Interviewer: We have an 82-residue minibinder and its target, a DUF3231 family protein from Bacillales, possibly just one domain of it.

Target: MTTLEKTHLTATEMGKLWATHVSNTMATCVISHFLKHVDDPEIKKIVEYASGLCGEIIQDIETIFQQADFPIPVGFTDQDVNLEAPRLFEDEFYLHYLQYSGKAGMSIYSVAVPLVTRKDIRDFFIRRLYDTAKLAAMVNDALIQKGALMNAPVIQPPTGVHFVEN

Starting design: GEEFDFDHPLYKNVPNELFQELLKFMKKYVRKGKTDEQKESLRKIVSYTAFGFALTDPDLFKKLLENPYIDKSDFSSVLDRN

How does the binder sit?

Designer: Its second helix lies against the target's F93, H96, Y97 and Y100, and the following loop runs alongside target residues 87 to 90. Its third helix reaches from target L88 toward W18 and V22, while its fifth meets the target loop around F76 and D80. Every structure and binding verdict here comes from computation, with no experiment behind it.

Interviewer: The first step makes two substitutions, Y to Q at position 29 and I to M at position 45. What do the originals touch?

Designer: Binder Y29 rests against target E90, E92, F93 and H96, hydrogen bonding to both glutamates, and I45 meets target V30. Predicted binding is essentially unchanged, so the starting design remains the running best. Q29 keeps only target F93, while M45 reaches further, to F34, F89, F93 and Y97. The gain may offset the loss.

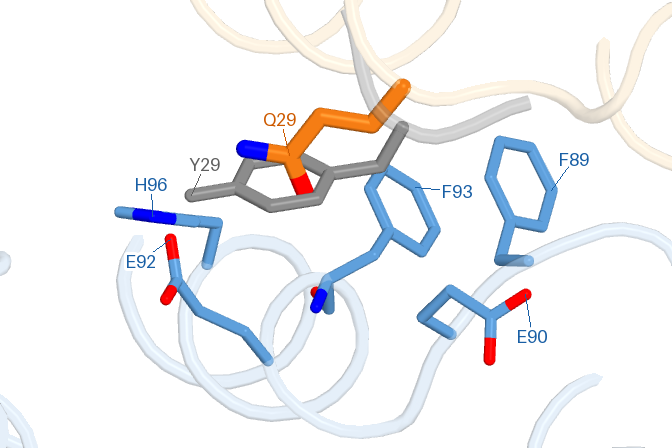
Y to Q at position 29 near target E90, E92, F93 and H96, with the old side chain gray, the new one orange and target residues blue. These views use one predicted model apiece and draw its polar contacts as dashes; some don't hold up in repeat predictions, and the text doesn't count them.

Interviewer: What about L to W at position 22 with N to Y at position 82?

Designer: Binder L22 nestles among target F93, Y97 and Y100, and the binder's N82 touches target W18 and hydrogen bonds to the V74 backbone. Predicted affinity decreases sharply, and no reliable placement emerges. Tryptophan may fit poorly among those rings, though the tyrosine could also be responsible.

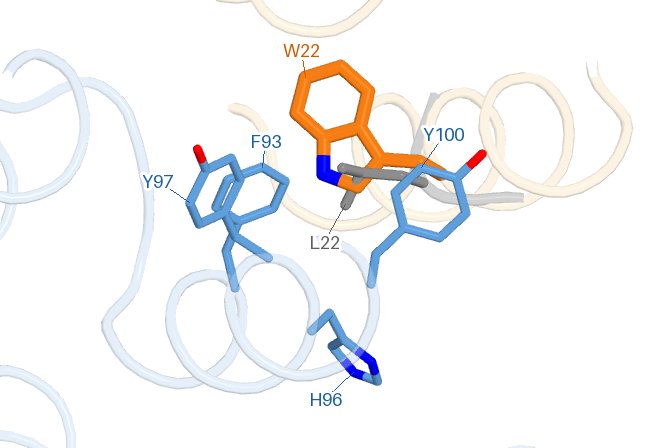
L to W at position 22, with target F93, H96, Y97 and Y100.

Interviewer: And L to F at position 18, plus F to Y at position 25?

Designer: Binder L18 lies on target Y100 and K103, and F25 on target F93, H96, Y100 and M150. Predicted binding is about the same, and neither is kept. F18 has the leucine's partners and Y25 loses only M150, so these seem to be near-equivalent replacements.

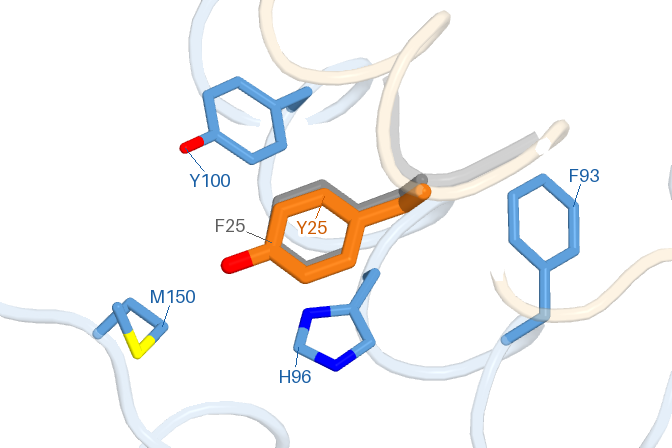
F to Y at position 25, with target F93, H96, Y100 and M150.

Interviewer: Next come L to V at position 22, M to Y at position 26 and L to Y at position 42.

Designer: Binder L22, M26 and L42 together cover target L88, F89, F93, Y97 and Y100. Predicted binding is greatly reduced, with no trustworthy pose. Shrinking one side chain while enlarging the others probably spoils the fit to this hydrophobic surface.

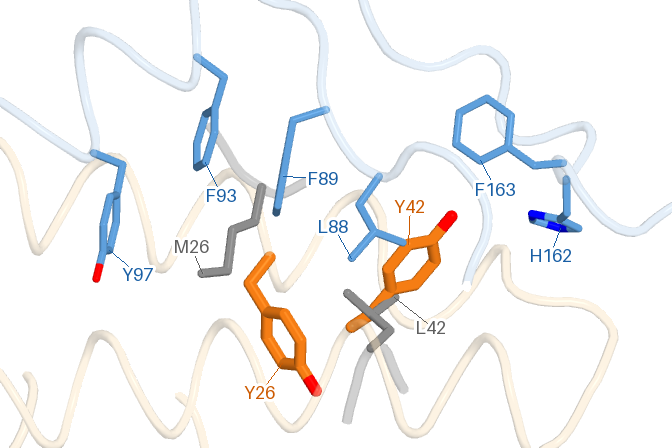
L to Y at position 42 and M to Y at position 26, with target L88, F89, F93 and Y97.

Interviewer: Suppose we take Y to T at position 29, S to F at position 41 and L to W at position 55?

Designer: Binder Y29 holds the target glutamates, S41 only grazes target A85 and L88, and L55 sits on target W18 and V22. Predicted affinity decreases steeply. F41 gains neighbors, including target H33 and V81, but T29 retains only F93 and W55 only W18. Glutamine gave up similar contacts at 29 without an overall penalty, so that loss may not be the whole explanation.

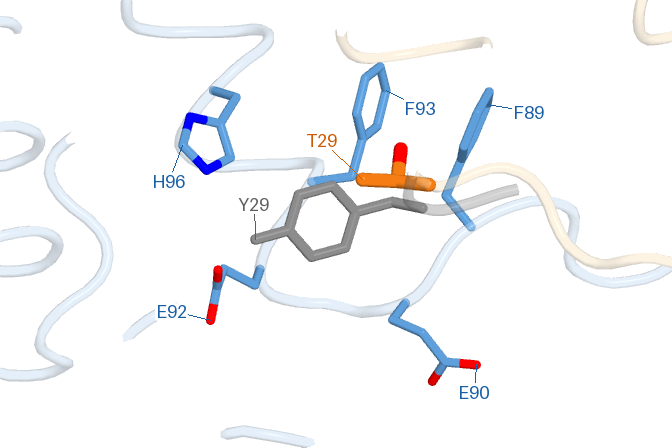
Y to T at position 29, with target E90, E92, F93 and H96.

Interviewer: What happens with V to D at position 30 and R to G at position 81?

Designer: The binder's V30 touches target F89, and R81 forms a salt bridge with target D80. Predicted binding is much reduced, and the placement becomes uncertain. Plausible causes are a charge set against an aromatic ring and the removal of an ion pair.

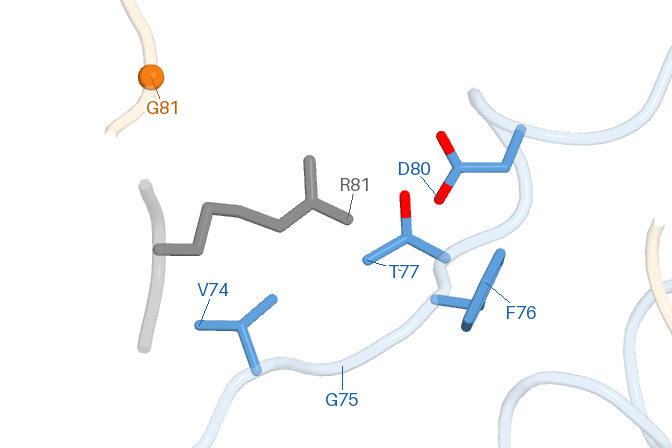
R to G at position 81, laid onto the earlier design's pose, with target G75, F76 and D80.

Interviewer: How about E to S at position 37 with L to M at position 42?

Designer: Binder E37 hydrogen bonds to target N82 and touches A85 and P86, while L42 meets target L88 and F89. Predicted binding is roughly unchanged, and the start stays the running best. M42 keeps both partners, whereas S37 hardly reaches the target, suggesting that the glutamate's hydrogen bond is dispensable.

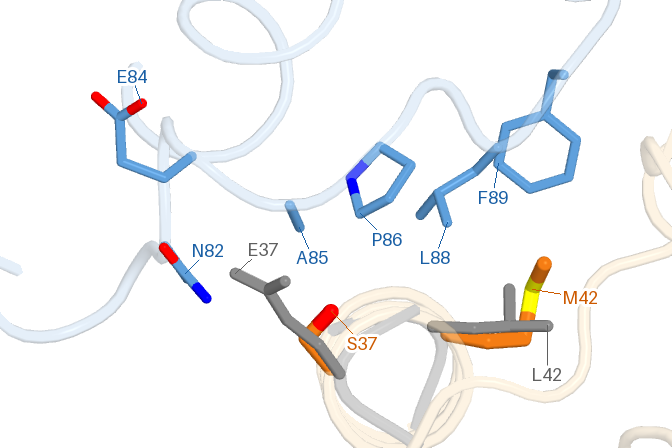
E to S at position 37 and L to M at position 42, with target N82, A85, P86, L88 and F89.

Interviewer: Now R to L at position 31, I to D at position 45 and T to V at position 56.

Designer: Binder R31 pairs with target E90, bonds to L88 backbone to backbone, and sits near the like-charged R87. I45 touches target V30, and T56 meets target A104 and I108. Predicted affinity decreases heavily, leaving no dependable pose. I suspect the aspartate most, because burying a charge in hydrophobic surroundings is costly, but it is not tested alone.

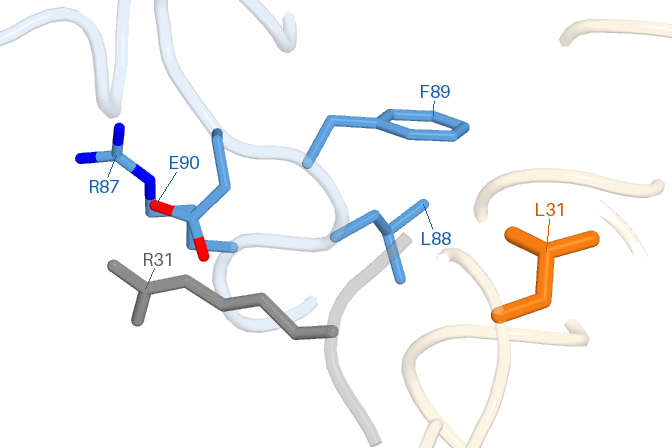
R to L at position 31, laid onto the earlier design's pose, with target R87, L88, F89 and E90.

Interviewer: And Y to M at position 29, Q to A at position 38 and L to A at position 55?

Designer: Binder Y29 spans target E90, E92, F93 and H96, Q38 lies against target P86 and L88, and L55 covers target W18 and V22. Predicted binding is severely reduced, and the model cannot settle on an arrangement. Trimming side chains at several separate sites may remove too much support at once.

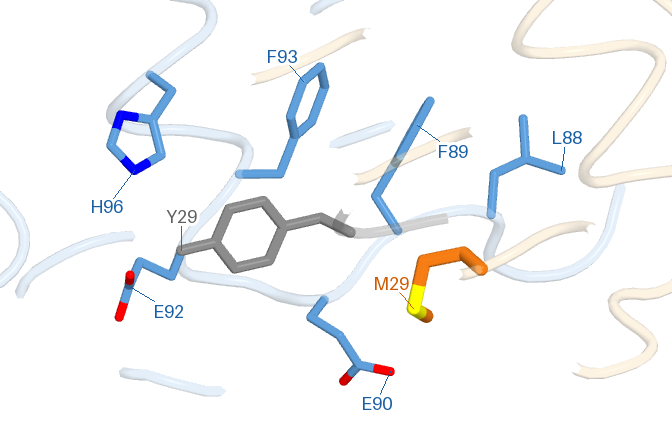
Y to M at position 29, laid onto the earlier design's pose, with target E90, E92, F93 and H96.

Interviewer: What of F to Y at position 61 and S to R at position 77?

Designer: Neither binder residue touches the target consistently. Predicted binding is improved, and this becomes the running best. R77 forms a salt bridge with target D80 and a hydrogen bond with T77, while Y61 just brushes target W18. A further positive charge beside that aspartate is the likelier contributor, although the substitutions arrive together.

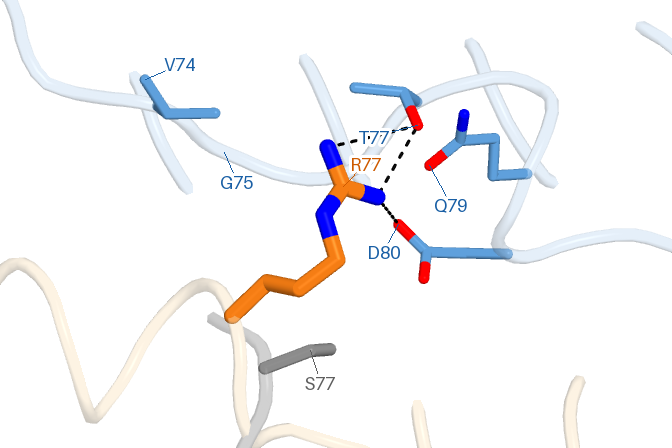
S to R at position 77, with target V74, T77, Q79 and D80.

Interviewer: From there, L to Y at position 18 and L to K at position 55?

Designer: In the running best, binder L18 touches target Y100, K103 and A104, and L55 touches target W18, A19, V22 and S23. Predicted affinity decreases. Y18 keeps its partners, but K55 loses A19 and S23. Lysine's charged tip probably suits that largely nonpolar patch poorly.

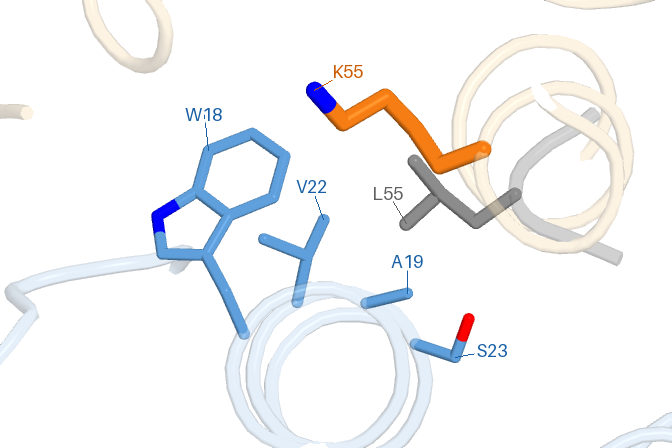
L to K at position 55, with target W18, A19, V22 and S23.

Interviewer: Then L to F at position 22, E to F at position 37 and G to T at position 52?

Designer: Binder L22 sits among the target's aromatic rings, E37 bonds to target N82, and G52 skims target S23 and M26. Predicted binding is reduced by a wide margin. F22 keeps the same partners, F37 lies along the target loop without the hydrogen bond, and T52 makes little contact. Binder M26 and T49 lose interactions with target Y97, hinting that the added bulk shifts the helices.

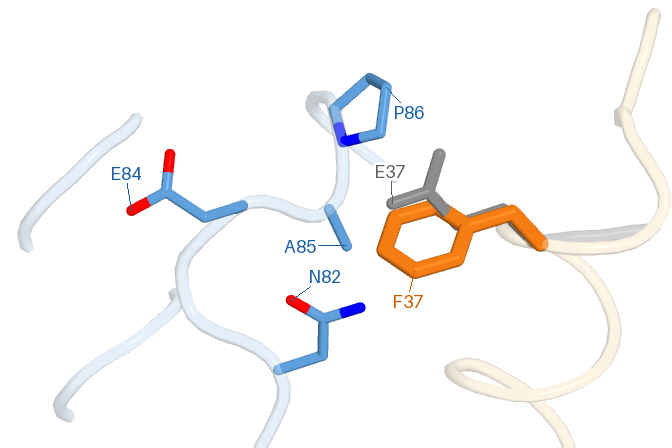
E to F at position 37, with target N82, E84, A85 and P86.

Interviewer: Where do L to D at position 18 and F to L at position 25 lead?

Designer: Binder L18 adjoins target Y100, K103 and A104, and F25 spans target F93, H96, Y100 and M150. Predicted affinity increases, so both join the running best. D18 forms a salt bridge with K103 while still touching Y100, and L25 keeps only F93 and H96. Binder S41 and I45 also gain contact with target L88 and F34 respectively, though M26 and T49 leave target Y97. The new charge pair may help, as may a slight reseating around the smaller leucine.

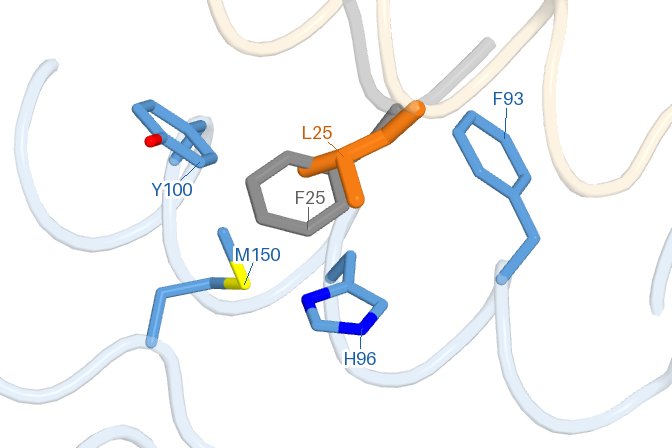
F to L at position 25, with target F93, H96, Y100 and M150.

Interviewer: Consider V to P at position 30 and R to N at position 77.

Designer: The binder's V30 rests on target F89, and R77 engages target V74, T77 and D80. Predicted binding is reduced. P30 makes only faint contact, N77 offers D80 a hydrogen bond in place of the salt bridge, and binder I45 loses target F34 and F89. Looser packing and the missing charge could both matter.

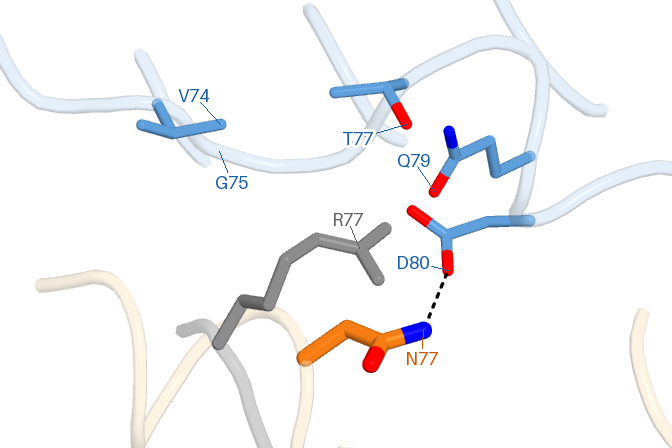
R to N at position 77, with target V74, T77 and D80.

Interviewer: What about M to V at position 26, G to W at position 52 and T to E at position 56?

Designer: The binder's M26 meets target F89 and F93, G52 is just within reach of the target's M26, and T56 touches target A104 and I108. Here predicted affinity decreases. V26 keeps its partners, W52 contacts target S23, M26, A27, S101 and A104, and E56 pairs with target K16. Those gains don't explain the decline, but binder S41 and I45 lose contacts, so the tryptophan may be levering their helix away.

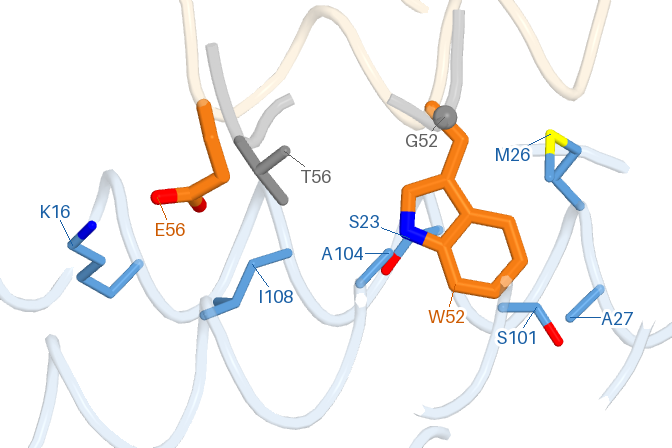
G to W at position 52 and T to E at position 56, with target K16, S23, M26, A104 and I108.

Interviewer: And D to Y at position 18 with F to R at position 53?

Designer: Binder D18 pairs with target K103, and F53 lies on target Y100 and A104. There is a large decrease in predicted affinity. Y18 touches only Y100, and R53 scarcely meets either former partner. Losing the salt bridge while bringing a positive charge near K103 is a plausible double cost.

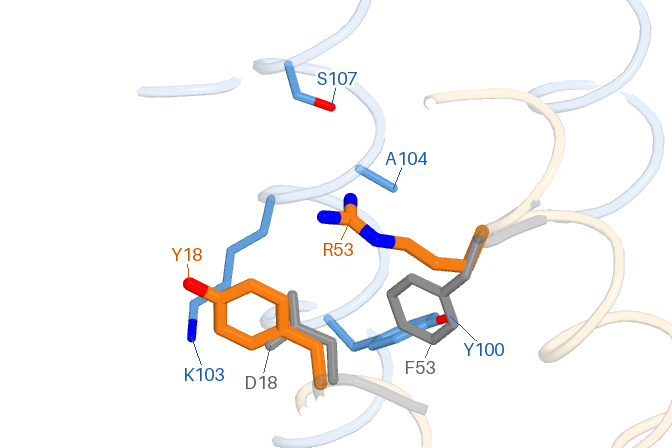
D to Y at position 18 and F to R at position 53, with target Y100, K103 and A104.

Interviewer: How do D to V at position 18 and L to E at position 55 fare?

Designer: Binder D18 holds target K103, and L55 covers target W18, V22 and S23. Predicted binding is strongly reduced. V18 retains only Y100, and E55 loses W18 and makes just glancing contact nearby. The design probably suffers from giving up both an ion pair and hydrophobic cover.

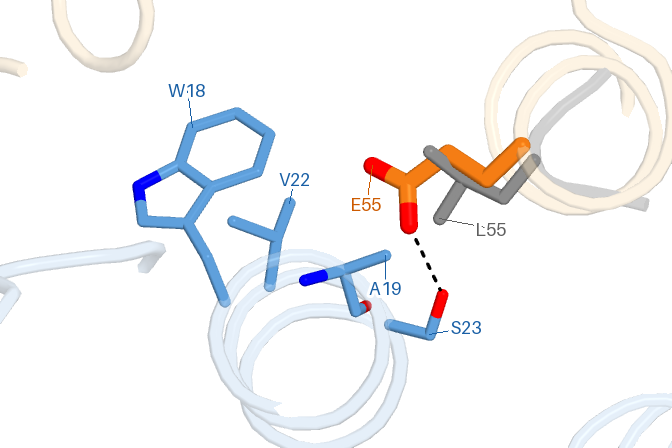
L to E at position 55, with target W18, A19, V22 and S23.

Interviewer: What about R to E at position 31, F to M at position 53 and V to M at position 78?

Designer: Binder R31 pairs with target E90 but lies close to the positive R87. F53 touches target Y100 and A104, and V78 meets target W18, V22, G75 and F76. Predicted binding is improved, making this the running best. E31 gives up E90, forms a salt bridge with R87 and keeps the backbone bond to L88. M53 retains Y100, and M78 keeps the valine's partners. Turning repulsion into attraction is an appealing explanation, but the methionines may contribute too.

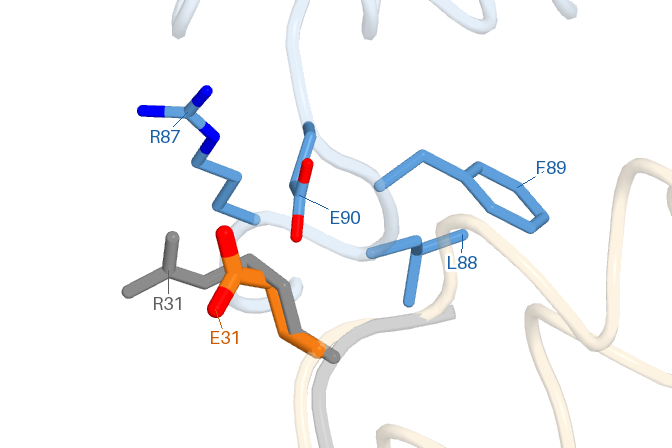
R to E at position 31, with target R87, L88, F89 and E90.

Interviewer: Which design comes out best overall?

Designer: That one. It carries D18, L25, E31, M53, Y61, R77 and M78, its modelled interface is confident, and its predicted binding is greatly improved over the start.

Final design: GEEFDFDHPLYKNVPNEDFQELLKLMKKYVEKGKTDEQKESLRKIVSYTAFGMALTDPDLYKKLLENPYIDKSDFSRMLDRN

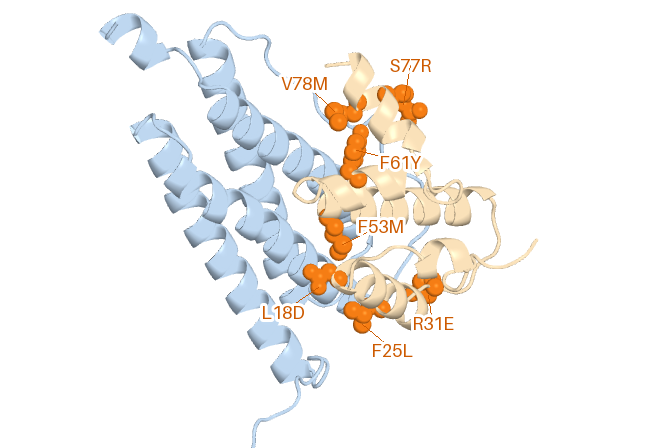
The whole final complex, with the target pale blue, the binder pale orange and side chains that differ from the start as orange spheres.

Interviewer: So what does this target want from a binder?

Designer: The predictions favor a hydrophobic center with matched charges around it, though every step combines substitutions, so individual roles are inferred. Binder L22, L25, M26, V30, L42 and I45 cover the target's L88, F89, F93, Y97 and Y100, and L55 and M78 serve the patch around target V22. Leucine looks safest at 22 and 55, where every replacement comes in a design with lower predicted affinity. Binder Y29 and the backbone at 31 supply hydrogen bonds to the target's 88 to 92 stretch.

Around that center, the predictions favor acidic residues at binder 18 and 31, facing target K103 and R87, and arginines at 77 and 81, facing target D80. They argue against charges at binder 30, 45, 53 and 55, and against replacing the glycine at 52 with something bulkier.